# Side-chain substitutions in a nanobody against a SiaC family protein

The starting design is a 118-residue nanobody (VHH) modeled against a SiaC family regulatory phosphoprotein domain-containing protein from Cytophagales. It sits across a target helix and the neighboring N-terminal segment.

Target sequence, possibly one domain of the protein: MNSLYIDKETYTPFIHFNTTNNHFQISGESSSEDSNNFYNPVLTWLDNYLANDRRSIKFDIYISYYNTHSSQVVFQILDKMNSHAMKQHVSVDVNWHVGILDVDMKEDGEDFKEDFTALKFNILETQEA

Starting nanobody: EVQLQASGGGLVQPGGSLRLSCAASGIISGIDLMSWYRQAPGKQREVVATIFSDGSIYYQDSVEGRFTISRDMAKNTVYLQMNSLKPEDTAVYFCNALRVTGSTANYWGQGTQVTVSS

This is the structural model for those sequences.
Amino acid sequence: MNSLYIDKETYTPFIHFNTTNNHFQISGESSSEDSNNFYNPVLTWLDNYLANDRRSIKFDIYISYYNTHSSQVVFQILDKMNSHAMKQHVSVDVNWHVGILDVDMKEDGEDFKEDFTALKFNILETQEA
Amino acid sequence: EVQLQASGGGLVQPGGSLRLSCAASGIISGIDLMSWYRQAPGKQREVVATIFSDGSIYYQDSVEGRFTISRDMAKNTVYLQMNSLKPEDTAVYFCNALRVTGSTANYWGQGTQVTVSS
Repeated sequence: MNSLYIDKETYTPFIHFNTTNNHFQISGESSSEDSNNFYNPVLTWLDNYLANDRRSIKFDIYISYYNTHSSQVVFQILDKMNSHAMKQHVSVDVNWHVGILDVDMKEDGEDFKEDFTALKFNILETQEA
Repeated sequence: EVQLQASGGGLVQPGGSLRLSCAASGIISGIDLMSWYRQAPGKQREVVATIFSDGSIYYQDSVEGRFTISRDMAKNTVYLQMNSLKPEDTAVYFCNALRVTGSTANYWGQGTQVTVSS
């Protein structure tokens, strides 16, 4: 199955789900009003990939901002990852990268960690660039 | 624009068979996979079978050995042969085509109802 690669745009993040090494990345801002159209291919890709792959996954998330619709999609992505880890008994390491001053994104990360107990969910604070 | 049309659903008794068809209209170039999904009442949509562009095939564990996905490249049509049907196979079945090479595109057909009851 081909890797999923989507270049960053003004209101949509960079996405790279690399099937060679199972390293998944989302980075940037997610604020598009058309978020369903942007993310629907991502969700469909995940459904098919996770159904067929049994290797461990490393998932790095560097979202600097997301609107309500995007946060709901991030929840759906993490729910798919959590179900995959639980049902297939594979390790899924999620790294939630947040700026040290970003209290709201850190709080969201803590909420996701509490919700998705089958993931190895790490909240990693970084200094702002 | 590409449209997918699923057909072939119906009412059958347990142990029966159905063949679903998904015909594509328009030009589908660079498609990476085509899939059948199903959605039972009150449940989330789930992938049932997928045929990838390299010819590899995936089946959900609950249907493996009973369902067969195939593709007619000349007709741009994907089939799902469903044998030994069970009541738990009752759902609306959807076909899907996904492209991720180049620009992304995700196409969904309208569903076709499959009902398995005695």

Residues are numbered sequentially along each chain, not by an antibody scheme. The structures are computed, and every effect on binding should be read as a prediction drawn from them, not a measurement.

On the helix, target N48 forms hydrogen bonds with binder S35, Y37 and T50 and lies against binder L33. In CDR3, L98 rests on target P41, T44 and W45, while N106 hydrogen-bonds to target T44 and the N40 backbone. Binder D32, F52, V100, T101 and T104 meet the target's N-terminal segment. Each round modifies the template, meaning the best design so far.

## Round 1: V100Y

V100Y, in CDR3, makes the nanobody far more likely to bind, by the model. Valine contacts target L4 and W45. Tyrosine keeps these, extends to M1 and N2, and hydrogen-bonds to the N2 backbone. Binder D32 and T101 lose their hydrogen bonds to target N2, but the ring's broader surface and its hydroxyl appear to outweigh that loss. This variant becomes the template.

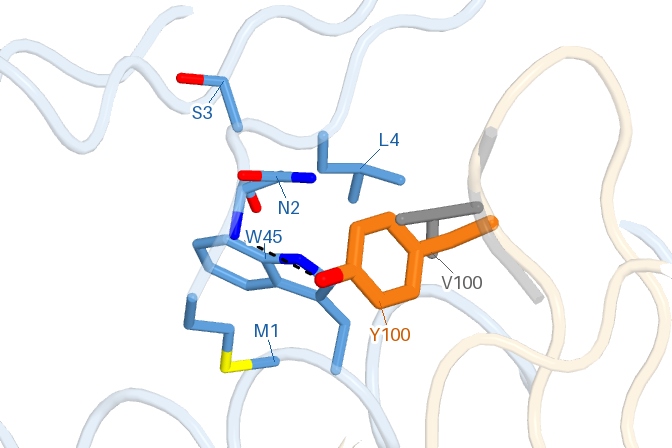
V100Y beside target M1, N2, S3, L4 and W45, with the old side chain gray, the new one orange and target residues blue. These views use one predicted model apiece and draw its polar contacts as dashes; the text counts only contacts that most of the models share.

## Round 2: L33R

With L33R in CDR1, predicted binding becomes far less likely. Leucine lies against target N48, whereas the arginine variant cannot be placed reliably on the target. A long, charged side chain may disturb the hydrogen bonds around that asparagine. The template keeps L33.

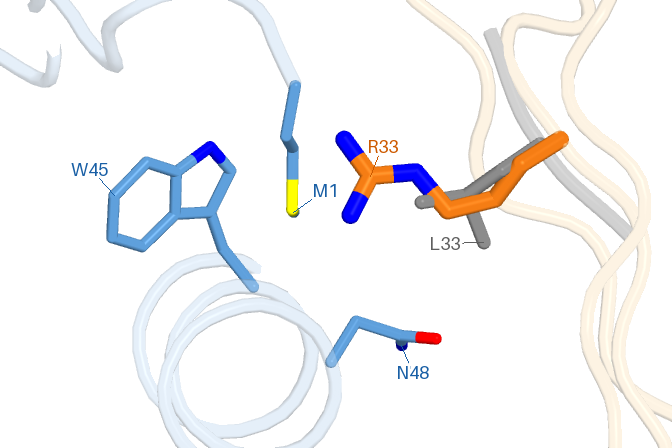
L33R overlaid on the template's pose, with target M1, W45 and N48.

## Round 3: N96F

The model rates N96F, in CDR3, far less likely to bind, and it is dropped. Asparagine only grazes target T44, so there is little direct contact to lose. The variant's placement is uncertain, although one possibility is that a phenyl ring finds no room beside the helix.

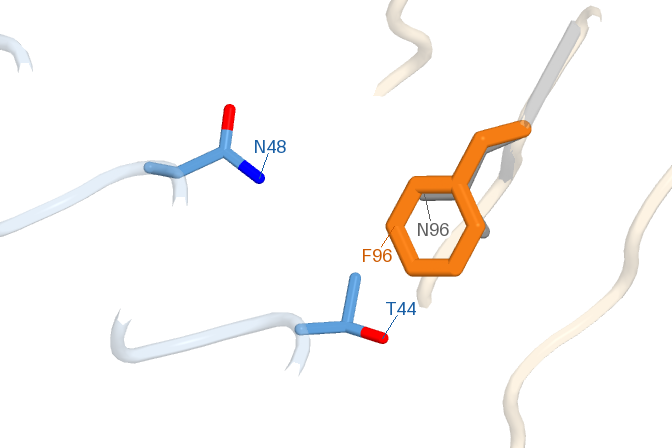
N96F superimposed on the template's pose, near target T44 and N48.

## Round 4: Y58F

Y58F, in CDR2, leaves the predicted likelihood of binding about the same. The template's tyrosine contacts target A51 and N52, and so does phenylalanine, which suggests that the hydroxyl contributes little. Y58 stays in the template.

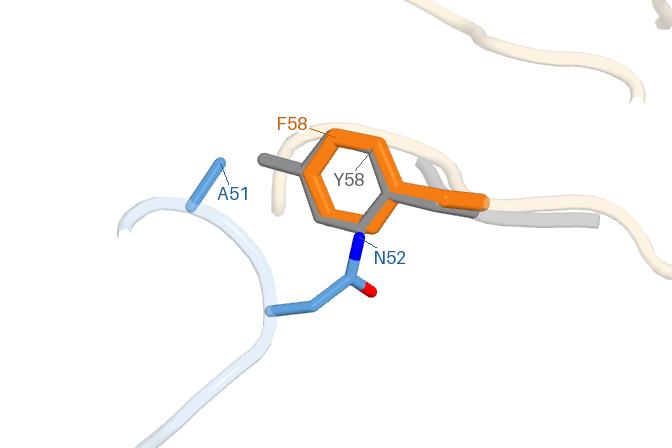
Y58F beside target A51 and N52.

## Round 5: L33Y

A nanobody carrying L33Y in CDR1 is far less likely to bind, by the model, and is set aside. No dependable arrangement emerges to show what replaces leucine's contact with target N48. Since neutral tyrosine fares poorly just as arginine does, excess size is a plausible shared cause.

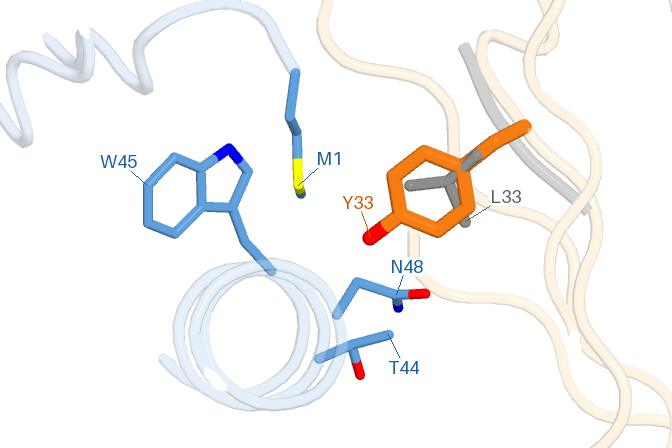
L33Y overlaid on the template's pose, with target M1, T44, W45 and N48.

## Round 6: L98Y/N106M

Together, the CDR3 substitutions L98Y/N106M sharply lower the modeled likelihood of binding. In the template, both positions contact target P41 and T44, and L98 also reaches target W45. Tyrosine adds bulk, and methionine cannot reproduce asparagine's hydrogen bonds. Either could explain why the complex is poorly defined, and neither is kept.

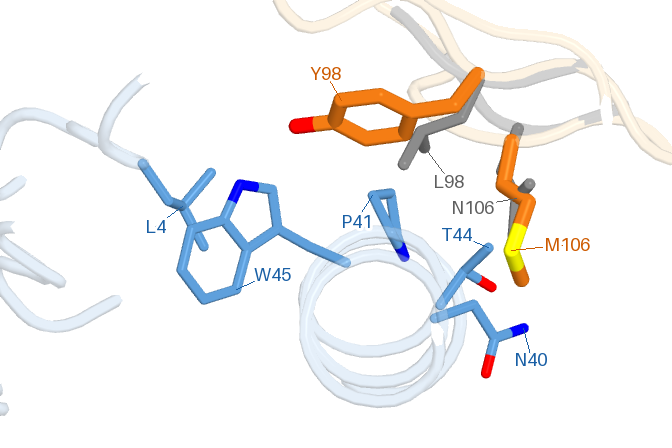
L98Y/N106M laid onto the template's pose, with target L4, N40, P41, T44 and W45.

## Round 7: L98F/A105K

L98F/A105K, also in CDR3, is predicted to be far less likely to bind and is discarded. The variant finds no clear position on the target. A rigid ring may not fit where leucine meets target P41, T44 and W45. Binder A105 has no consistent target contact, but an effect of the added lysine cannot be excluded.

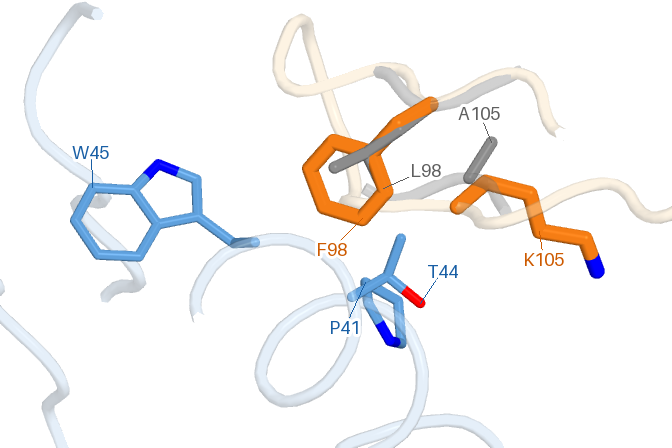
L98F/A105K overlaid on the template's pose, near target P41, T44 and W45.

## Round 8: S35R/Y100A

Combining S35R in CDR1 with Y100A in CDR3 makes binding far less likely in the model. Arginine replaces a small hydrogen-bonding partner of target N48, and alanine removes the ring that spans target M1, N2, L4 and W45. Both changes could hurt, but the new contacts cannot be read with confidence. The template stands.

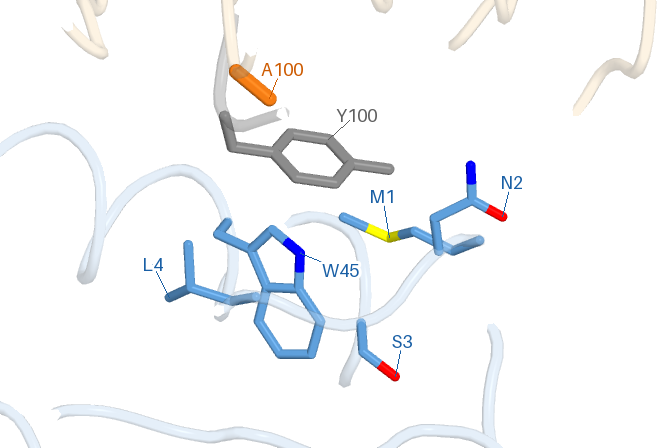
Y100A superimposed on the template's pose, with target M1, N2, S3, L4 and W45.

## Round 9: Y58H

By the model, the CDR2 variant Y58H is about as likely to bind as the template. Histidine retains tyrosine's contacts with target A51 and N52 and adds hydrogen bonds to N52 and the A51 backbone. These bring no evident gain, perhaps because they merely replace bonds to water. The substitution is not adopted.

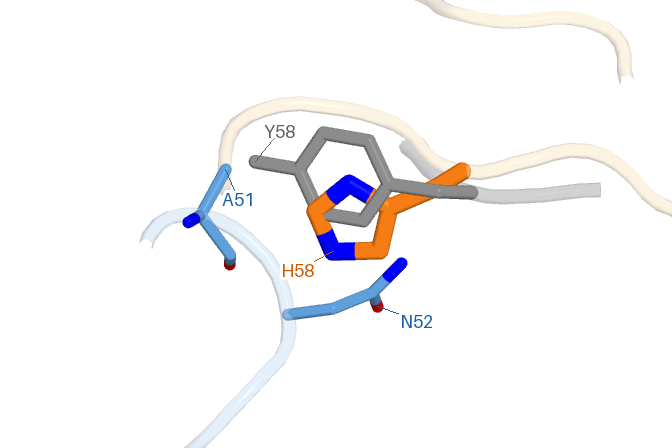
Y58H next to target A51 and N52.

## Round 10: T50N

T50N, in CDR2, leaves the design less likely to bind, according to the model. Asparagine hydrogen-bonds to target N48 as threonine does, and binder framework residue V47 gains contacts with target D47, N48 and A51. The contacts therefore do not explain the decline. T50 is retained.

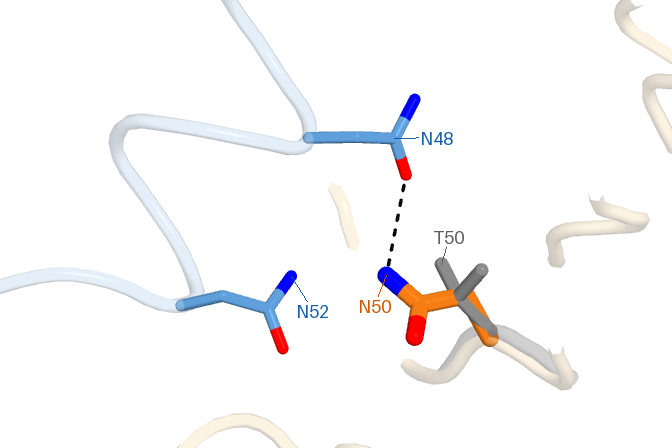
T50N beside target N48 and N52.

## Round 11: Y58V/N106Q

The computed likelihood of binding falls steeply with Y58V in CDR2 and N106Q in CDR3, and the pair is dropped. Valine still meets target A51 and N52. Glutamine keeps contact with target P41 and the hydrogen bond to T44, but loses the bond to the N40 backbone. Target N48 gains packing from binder T50 and loses its hydrogen bond with binder Y37. The longer amide may fit the helix poorly, though its effect is not isolated.

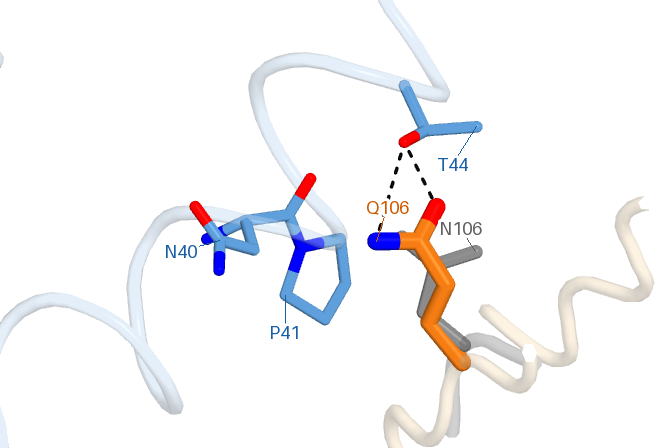
N106Q with target N40, P41 and T44.

## Round 12: S35R/N106D

S35R/N106D, spanning CDR1 and CDR3, gives a design the model finds far less likely to bind. Charged groups replace neutral side chains that hydrogen-bond to target N48, T44 and the N40 backbone, and no reliable complex results. Crowding by arginine or the cost of burying either charge could be responsible. Neither substitution carries forward.

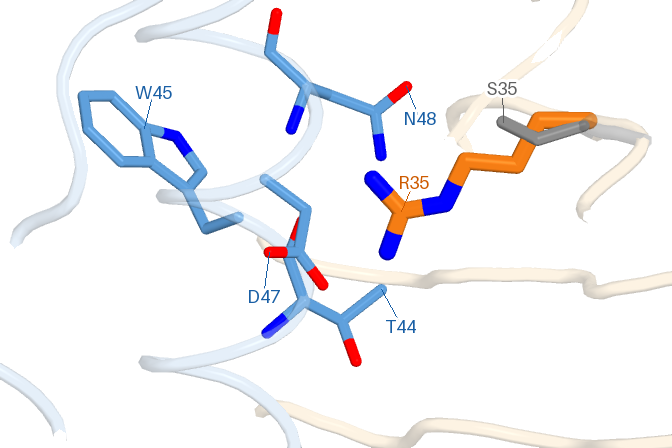
S35R laid onto the template's pose, with target T44, W45, D47 and N48.

## Round 13: Y100T

Y100T, in CDR3, makes predicted binding far less likely. Threonine only brushes target N2, S3, L4 and W45, giving up tyrosine's close packing and its hydrogen bond to the N2 backbone. A hydroxyl on a short side chain seems insufficient, consistent with tyrosine's advantage over valine. The template keeps Y100.

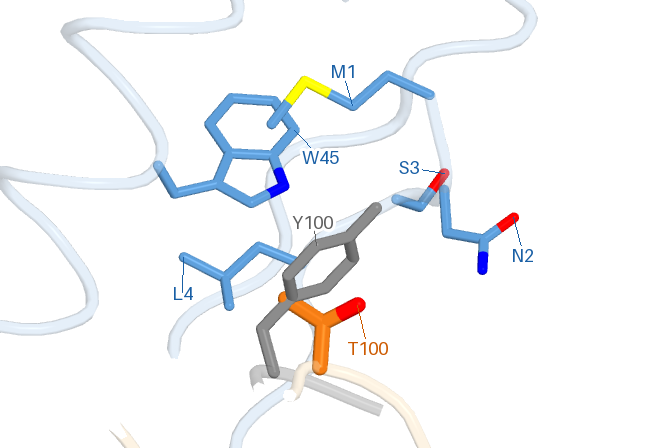
Y100T beside target M1, N2, S3, L4 and W45.

## Round 14: Y58I/N106S

With Y58I in CDR2 and N106S in CDR3, the nanobody is more likely to bind, by the model, and becomes the new template. Isoleucine contacts target N52 but no longer A51. Serine keeps the hydrogen bond to target T44 and lies against N40 and P41, without asparagine's backbone bond.

Binder V47, T50 and W108 gain packing against target D47, N48 and T44, respectively, while binder Y37 loses its hydrogen bond to N48. The smaller side chains may let the nanobody settle against the helix, but neither can be credited alone. The same hydrogen bonds disappear in round 11, so their loss does not by itself decide the outcome.

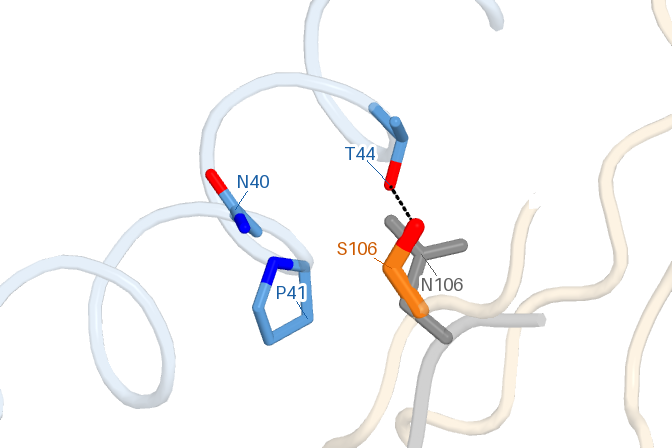
N106S with target N40, P41 and T44.

## Round 15: L33P/T104W

Pairing L33P in CDR1 with T104W in CDR3 greatly reduces the predicted likelihood of binding. Proline still touches target N48. Tryptophan leaves threonine's site at target I6 and P41 for M1, N2, L4 and W45, and hydrogen-bonds to the N2 and S3 backbone.

Binder L98 exchanges target P41 and W45 for N48, binder T50 loses its packing with N48, and binder I58 gains target A51. Tryptophan may compete for the surface used by binder Y100 and displace CDR3, while proline may strain CDR1. The pair is not kept.

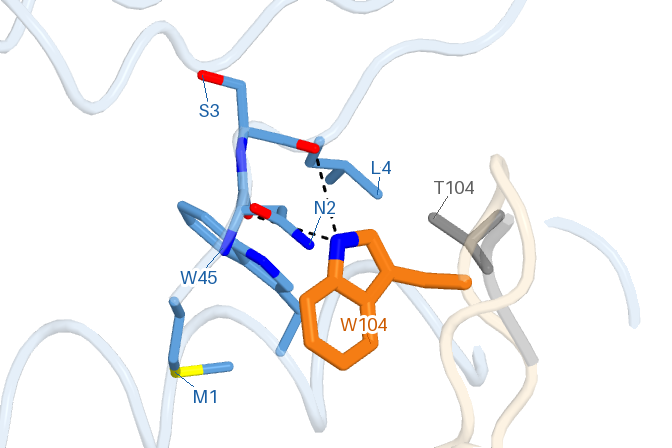
T104W with the template laid onto the variant's pose, near target M1, N2, S3, L4 and W45.

## Round 16: N96Y/T104R

The CDR3 pair N96Y/T104R is far less likely to bind in the model, leaving the template unchanged. Asparagine lightly touches target T44, and threonine rests against target I6 and P41. Both replacements are much larger and may crowd the interface, but the variant's placement is too uncertain to confirm this.

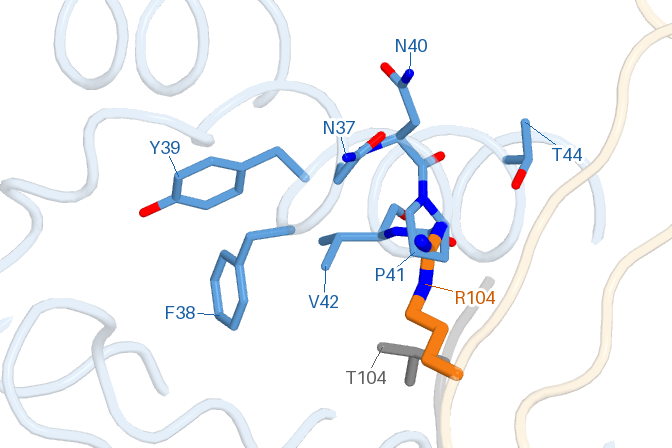
T104R overlaid on the template's pose, with target N37 through V42 and T44.

## Round 17: T104N/S106L

Modeled binding is far less likely after T104N/S106L in CDR3, and neither substitution is retained. Asparagine puts a polar amide where threonine meets nonpolar target I6 and P41. Leucine adds bulk and removes the hydroxyl that bonds to target T44. Without a well-defined complex, either remains a possible cause.

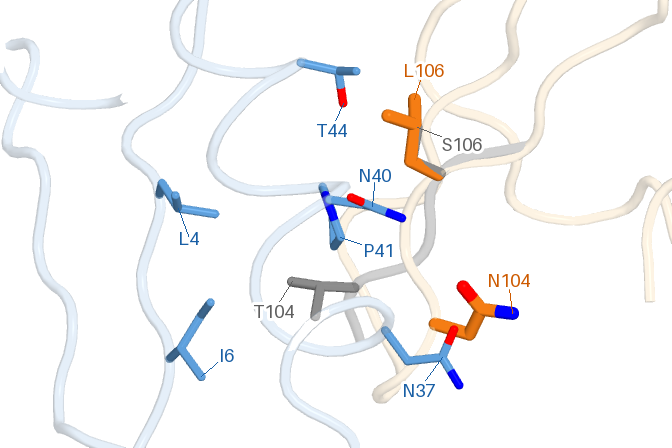
T104N/S106L laid onto the template's pose, with target L4, I6, N37, N40, P41 and T44.

## Round 18: L98I

L98I, in CDR3, yields a nanobody far less likely to bind, by the model. Leucine fits against target P41, T44 and W45, whereas the isoleucine variant has no trustworthy placement. The two side chains are equal in size but branch at different carbons, suggesting that shape matters here beyond hydrophobicity. L98 stays.

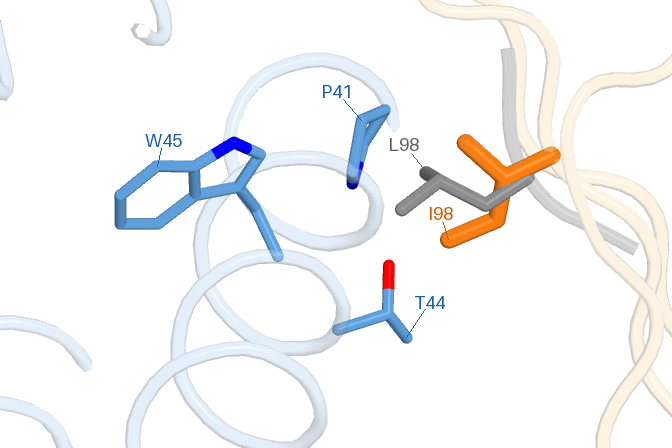
L98I beside target P41, T44 and W45.

## The final design: Y58I/V100Y/N106S

The best design overall is the template from round 14, which carries Y58I/V100Y/N106S. It is predicted to be far more likely to bind than the starting nanobody, and its interface is modeled with confidence.

Final nanobody: EVQLQASGGGLVQPGGSLRLSCAASGIISGIDLMSWYRQAPGKQREVVATIFSDGSIIYQDSVEGRFTISRDMAKNTVYLQMNSLKPEDTAVYFCNALRYTGSTASYWGQGTQVTVSS

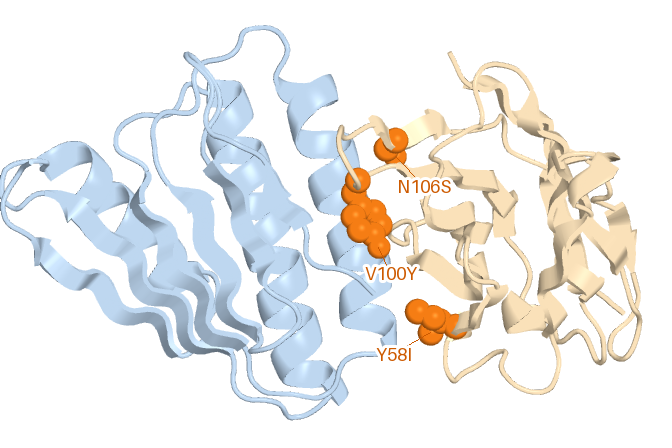
The final complex, with the target pale blue, the binder pale orange and the Y58I/V100Y/N106S side chains as orange spheres.

## What the target wants from a binder

In CDR3, the predictions favor tyrosine at binder position 100, where the final design covers target M1, N2 and W45 and hydrogen-bonds to the N2 backbone. They favor leucine at 98, against target P41, T44 and W45. Threonine at 104, beside target I6 and P41, and a small, neutral hydrogen-bonding partner for target T44 at 106 also appear suitable, although both positions are varied only in paired substitutions.

Around target N48, the favored binder residues are compact and uncharged: leucine at 33 for packing, with serine at 35 and threonine at 50 for hydrogen bonds. Position 58 is more permissive, accepting tyrosine, phenylalanine, histidine and, alongside N106S, isoleucine. Binder F52 covers target M1, and the framework completes the modeled interface: Y37 and V47 meet target D47, W108 rests on target T44, and D61 forms a salt bridge with target R54. These supporting positions are untested.

The predictions argue against short side chains at binder position 100, bulky ones at 33 or 96, asparagine at 50, and even a conservative change of shape at 98. With the weaker evidence of paired substitutions, they also disfavor large or charged residues at 35, 104 and 106.